# Fitting a minibinder to a PadR-family surface

The chemical problem at this site was to satisfy charged and greasy groups side by side. On the target, a transcription regulator PadR N-terminal domain-containing protein, flexible arginines and lysines lay among tyrosine, leucine and exposed backbone. Covering such a surface displaces water, and the polar groups underneath need new partners.

The target sequence: MSKSDDKGYNTHPNGDSTDAQLVSHELQEFADLTAFQRDILQILSNEDDQEAYGLRTKRQLETLYGAEVNHGRLYPNLDQLVEEGLIAKSELDKRTNNYALTELAAELLDQRRAWERGEE

The starting binder, 91 residues long: SSETYKKLLKVLKENPDYIIENLPEMGITSEDSIYQSFVFISAKLVVKESEDEDEEIDPYDLAEELMKDEELSDLIEEFFPVIYEKVKELQ

This is the structural model for those sequences.
Amino acid sequence: MSKSDDKGYNTHPNGDSTDAQLVSHELQEFADLTAFQRDILQILSNEDDQEAYGLRTKRQLETLYGAEVNHGRLYPNLDQLVEEGLIAKSELDKRTNNYALTELAAELLDQRRAWERGEE
Amino acid sequence: SSETYKKLLKVLKENPDYIIENLPEMGITSEDSIYQSFVFISAKLVVKESEDEDEEIDPYDLAEELMKDEELSDLIEEFFPVIYEKVKELQ
Repeated sequence: MSKSDDKGYNTHPNGDSTDAQLVSHELQEFADLTAFQRDILQILSNEDDQEAYGLRTKRQLETLYGAEVNHGRLYPNLDQLVEEGLIAKSELDKRTNNYALTELAAELLDQRRAWERGEE
Repeated sequence: SSETYKKLLKVLKENPDYIIENLPEMGITSEDSIYQSFVFISAKLVVKESEDEDEEIDPYDLAEELMKDEELSDLIEEFFPVIYEKVKELQ
């Protein structure tokens, strides 16, 4: 049984608690996403260059769930995430759309992970 | 390959109603997204047409081939407008 001395951090140089005062509207927007939409963002964040086209995104979601992901579910959710500014849509070639995380979404995912670790 | 071309042509001719029924609704998706769905459904049908005992064909890899190969993509582009027009009529 090892004891960790957690009280070594009680210096009081900070007079500002900006994190508690800055309730991020972005974090609330992230929490309002469905689990499916958050999984899409996570999958894109795991990709090289944080981008993928729709069929690759579908493939990765199916690997995660171990079950088929419906076309009619995936694409409207991708378009909603584009509308909300969390991913950016571009055309690559021949009607192939690429979806890339925005900087906002990448940061929100990092903040969400940190929040989840703090709750444990 | 020419065998993939023949299978693609066959499934596109034989399964128009199935393809239309499985495309997403136009009111909730863009034309490009419907195109991507069409390519994937076509790839799944080609995989189904292929009884490949020795090799697993990943429909995602085949869908990528259908979009990249000039001959196969030309065939996709030949059929897509007809399918898309029918989907528009049903909305």

All structures and outcomes here were predicted computationally, so real binding may differ. Each variant was built on the best design so far, the baseline, and compared with it.

## The second helix and the loop before it

The first variant carried Q36E, and the modelled interface improved greatly. In the binder's second helix, glutamine had rested against target Y75 and hydrogen-bonded to the backbone of R95. Glutamate instead bonded to the target backbone at G54 and N97, added a hydrogen bond to Y75 and touched L55, while binder M67 reached target Y53. Target G54 began a helix, where free backbone NH groups probably suited a carboxylate. This variant became the baseline.

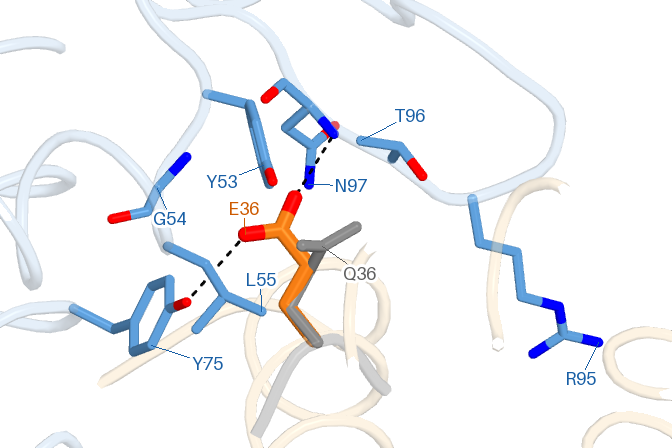
Q36E is shown with the old side chain in gray, the new one in orange, and target residues including G54, L55, Y75 and N97 in blue. Dashes in these pictures mark polar contacts in a single prediction; only those that persist from model to model count as bonds in the text.

One turn away, D32S improved the modelled interface and was also kept. Aspartate had only leaned against target N97, whereas serine hydrogen-bonded to it, and binder Y35 and E36 both gained contact with target T96. The smaller side chain may have let the helix settle closer.

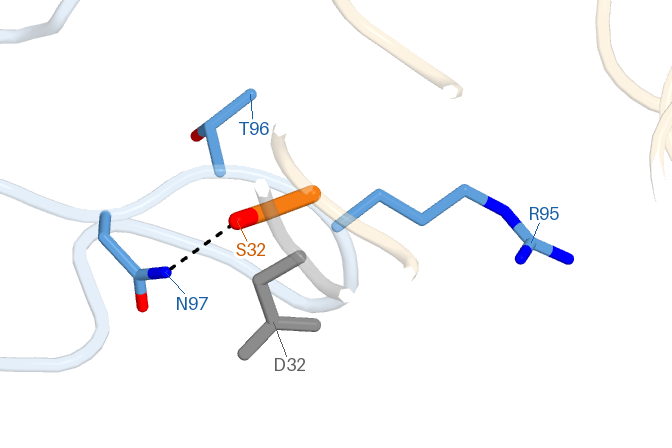
D32S appears beside target R95, T96 and N97.

With P24S, in the preceding loop, the modelled interface deteriorated. Proline had lain against target H71, but serine found no lasting partner, and binder M26 met the histidine instead. Proline's ring probably supplied both a nonpolar surface and some stiffness for the loop.

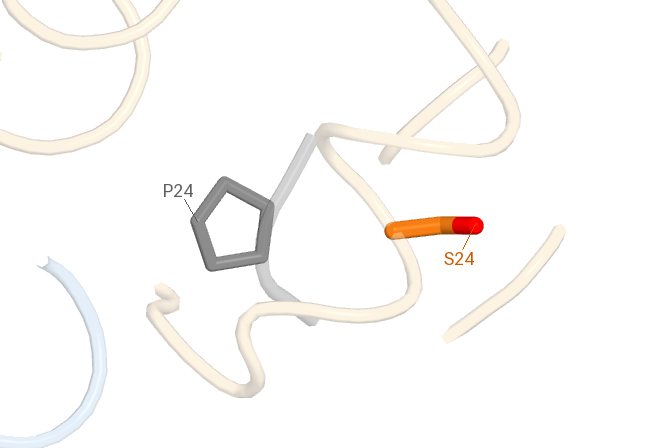
P24S is shown with the old binder laid onto the new pose and no target residue near enough to draw.

## The aromatic and charged contacts

Y60V, in the third helix, made the modelled interface deteriorate sharply. Tyrosine had covered target L55, K58, R59 and E62, hydrogen-bonding to K58 and E62. With valine, the binder could not be placed reliably, perhaps because a short, branched side chain could not span that patch.

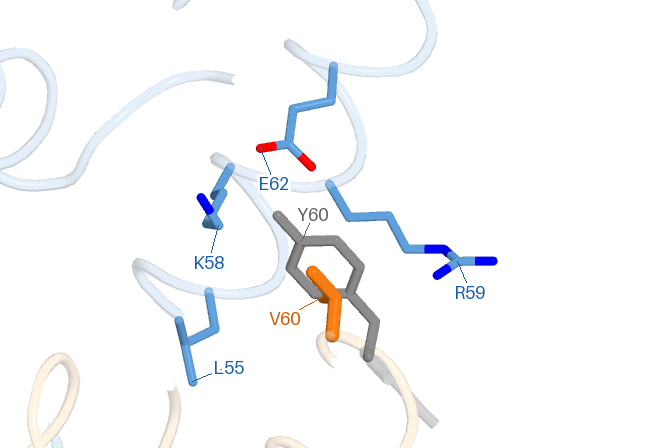
Y60V appears among target L55, K58, R59 and E62.

Back in the second helix, Y35E also brought a large deterioration. Tyrosine had lain across target R95 and T96, and glutamate formed a salt bridge with R95. However, the binder shifted, its E31 lost a bridge to that same arginine, and its E36 left target T96. The new charge pair apparently displaced an existing one at the cost of a useful ring.

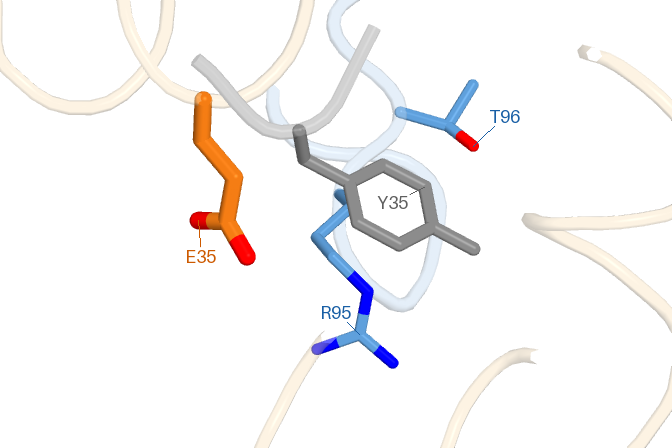
Y35E is drawn with target R95 and T96.

When E31Q and E36G were combined, the modelled interface deteriorated severely, and no dependable arrangement emerged. The first mutation removed a charge paired with target R95. The second removed the side chain that, in this baseline, bonded to target Y75 and the L55 backbone. Either loss could have mattered.

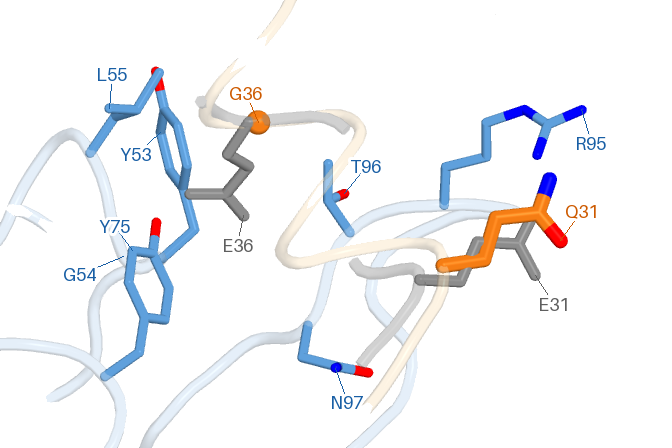
E36G and E31Q are laid onto the earlier design's pose near target L55, Y75 and R95.

Pairing E36Y with D61R likewise caused a steep deterioration, leaving the binder's position uncertain. A bulky ring replaced the carboxylate at binder position 36, while the salt bridge from binder D61 to target R59 gave way to two like charges. Crowding and repulsion were both plausible causes.

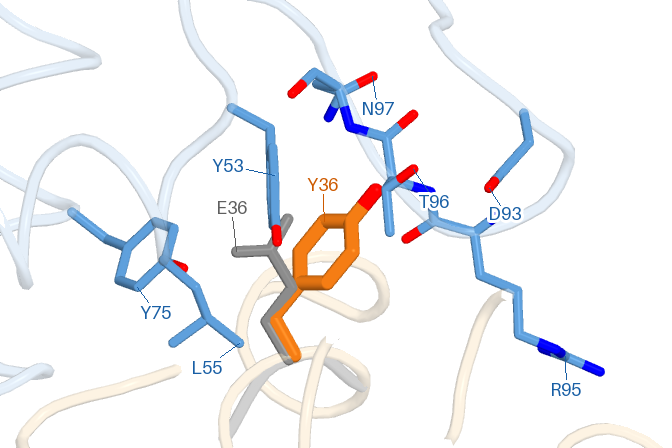
E36Y is laid onto the earlier design's pose beside target Y53, L55, Y75 and T96.

E36R alone made the modelled interface deteriorate greatly, with no convincing complex predicted. Arginine, longer and positively charged, presumably could not accept the hydrogen bonds that glutamate had received from target Y75 and the L55 backbone.

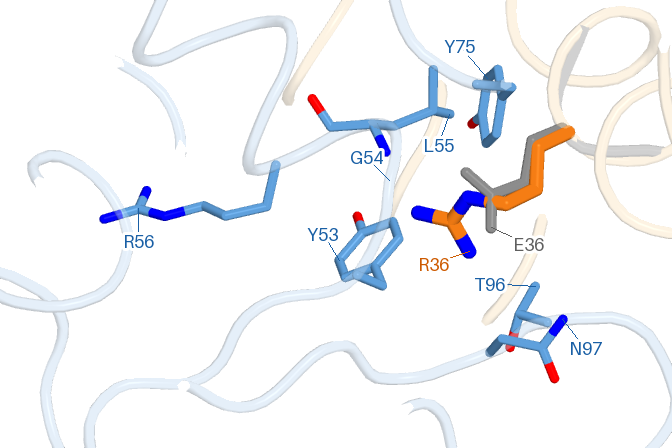
E36R is superimposed on the earlier design's pose near target G54, L55, R56 and Y75.

## The loop and the helical faces

The loop mutation G27Q led the modelled interface to deteriorate. Glycine had only grazed target G72 and P76, and glutamine held no stable contact, while binder I28 moved from target H71 to P76. The loop may have depended on a backbone shape that glycine adopts most easily.

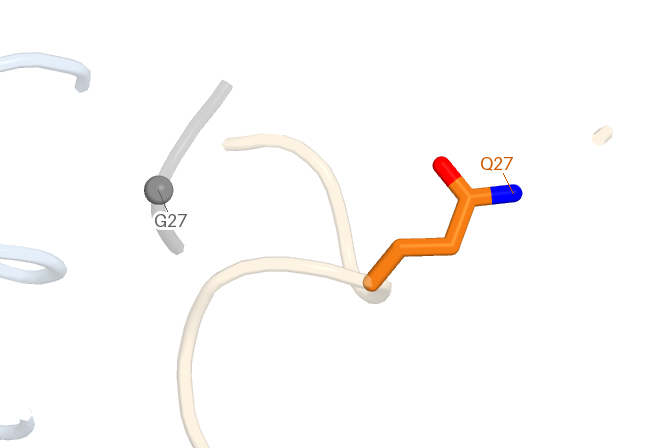
G27Q is shown with the old binder laid onto the new pose, without any target residue in drawing range.

The modelled interface also deteriorated with S32V. Valine touched target R95 but could not keep serine's hydrogen bond to N97. Binder Y60 lost contact with target L55, and binder E77 lost its packing against target R95, suggesting that the branched side chain disturbed the wider fit.

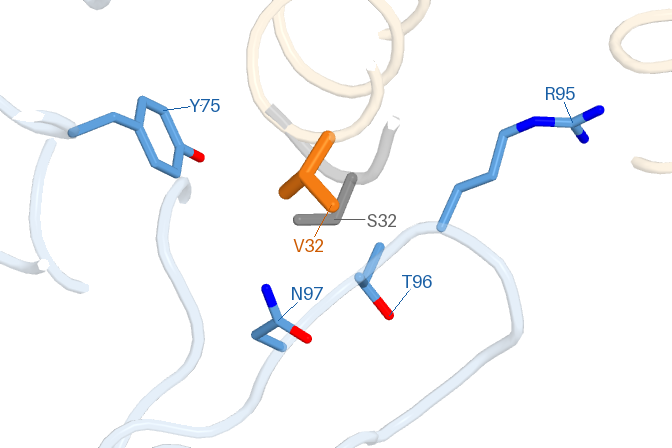
S32V appears with target Y75, R95, T96 and N97.

D61S and F80H together produced a major deterioration, and the binder had no trustworthy placement. Its D61 had paired with target R59, and its F80, in the fourth helix, had rested on target R95. Partners of two arginines changed at once, so the blame could not be divided.

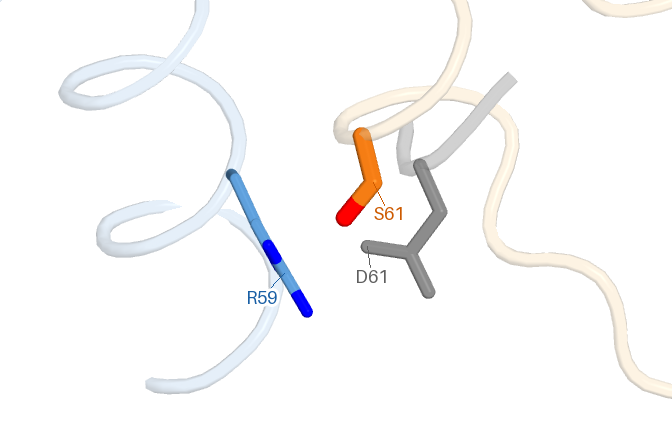
D61S is drawn beside target R59.

Under E36W, the modelled interface deteriorated drastically. Glutamate's bonds to target Y75 and the L55 backbone gave way to an unresolved complex. Like the other replacements for this glutamate, tryptophan lacked a carboxylate, and it was probably too large as well.

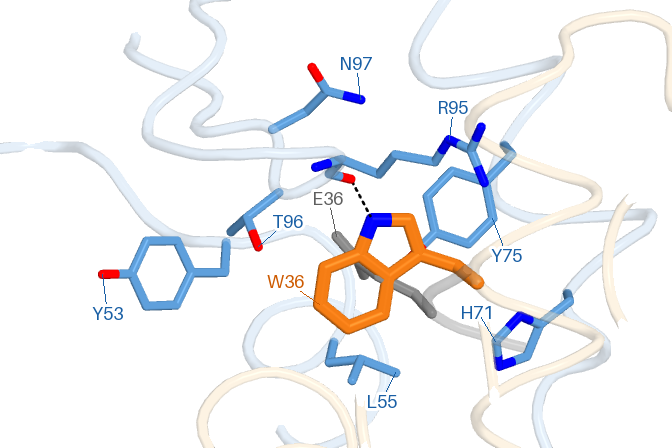
E36W appears among target Y53, L55, H71, Y75 and T96.

G27S put a smaller side chain than glutamine into the loop, and the modelled interface still deteriorated. Serine lost glycine's faint contact with target G72 and P76, and binder I28 again traded target H71 for P76. A salt bridge gained between binder K44 and target E68 did not compensate. The repeated pattern pointed toward backbone shape more than bulk.

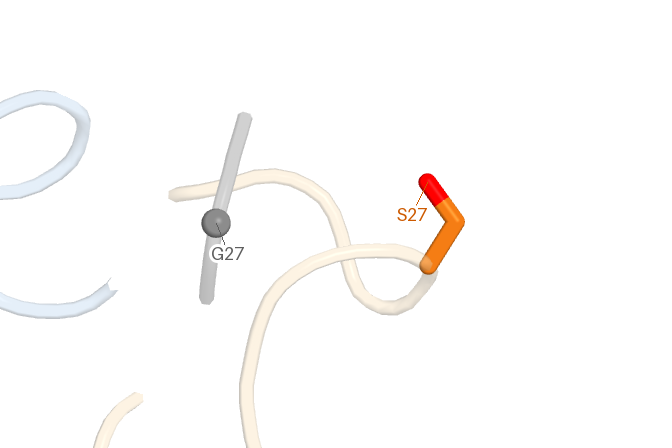
G27S is shown with the old binder overlaid on the new pose and no target residue close enough to include.

Combining S32A with M67F made the modelled interface deteriorate markedly. Alanine touched target R95 and T96 but gave up the N97 hydrogen bond, while phenylalanine met target L55 and T96 in place of Y53. Binder E36 switched its backbone bond from target L55 to N97, and binder Y35 and Y60 lost target T96 and L55, respectively. Either mutation might have driven this rearrangement.

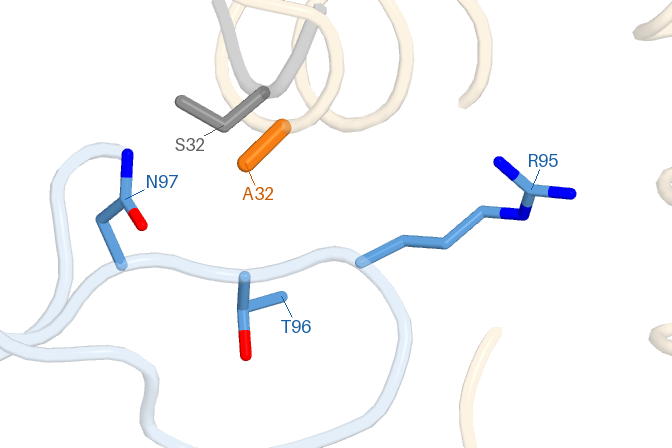
S32A is drawn next to target R95, T96 and N97.

## The patches around target K58 and R95

With E25L and Y60F, the modelled interface improved, and both mutations entered the baseline. Phenylalanine stayed against target K58, R59 and E62, although it lost tyrosine's hydrogen bonds and the L55 contact. Binder P24 gained target G72, and binder F40 gained target K58. Neither residue at binder loop position 25 touched the target consistently, so the contacts did not reveal which mutation helped.

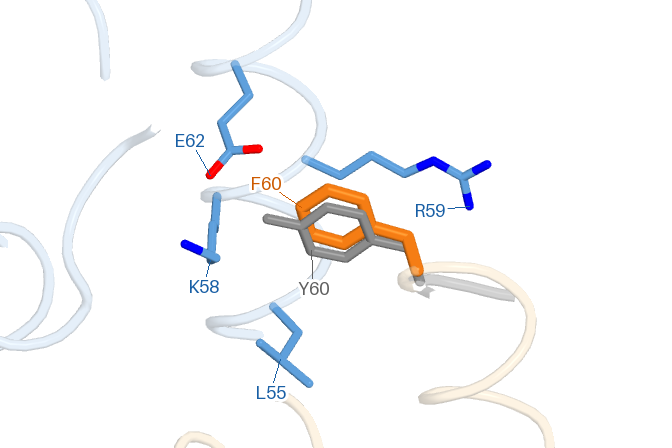
Y60F appears with target L55, K58, R59 and E62.

Restoring two original residues through S32D and F60Y left the modelled interface essentially unchanged, and the baseline stood. This time aspartate did hydrogen-bond to target N97. Tyrosine recovered its bonds to target K58 and E62, while binder F40 lost K58. This variant differed from the Q36E design only by E25L yet matched a better baseline, which indirectly suggested that the leucine contributed, perhaps by shaping the loop.

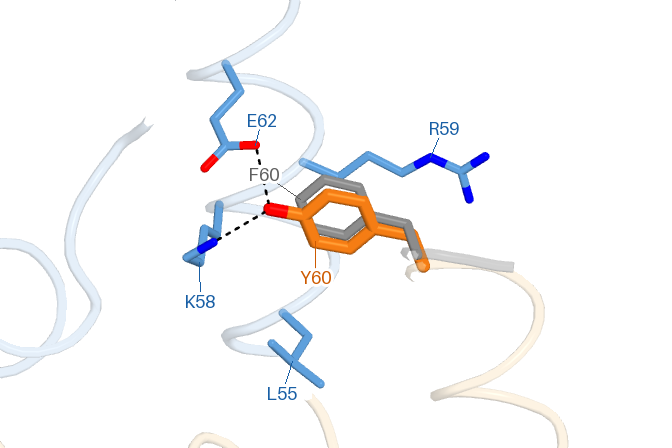
F60Y is drawn against target L55, K58, R59 and E62.

In the fourth helix, E77Y caused the modelled interface to deteriorate steeply. Tyrosine touched target K94 and R95 and hydrogen-bonded to the arginine, but glutamate's salt bridge was gone, and binder Y35 lost target T96. Extra surface apparently could not substitute for the charge.

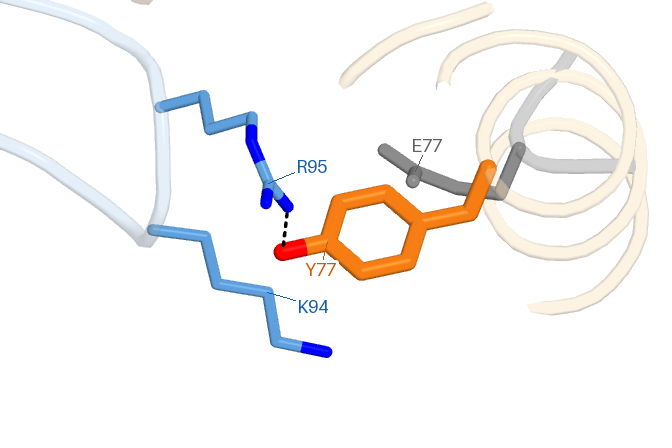
E77Y appears beside target K94 and R95.

## The whole interface

The best design carried E25L, D32S, Q36E and Y60F. Its modelled interface was greatly improved over the start and was predicted with confidence.

The final sequence: SSETYKKLLKVLKENPDYIIENLPLMGITSESSIYESFVFISAKLVVKESEDEDEEIDPFDLAEELMKDEELSDLIEEFFPVIYEKVKELQ

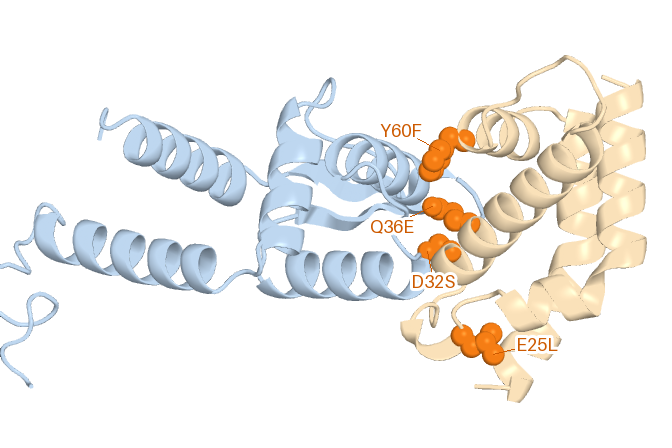
The final complex is shown with the target in pale blue, the binder in pale orange, and side chains that differ from the start as orange spheres.

Above all, the predictions favored glutamate at binder position 36, bonding to target Y75 and the backbone at the start of a helix. Around target R95, they favored the binder's combination of acids, E31 and E77, and rings, Y35 and F80. Target R59 was met by binder D58 and D61. Of these supporting residues, only Y35 and E77 were tested alone.

The predictions also preferred an aromatic ring at binder position 60, with the hydroxyl optional, and a small hydrogen-bonding residue at 32, facing target N97. In the binder's loop, they favored proline at 24, glycine at 27 and, more tentatively, leucine at 25. They disfavored bulky or positive residues at 36, valine at 32 or 60, and exchanging a ring for an acid, or an acid for a ring, beside target R95.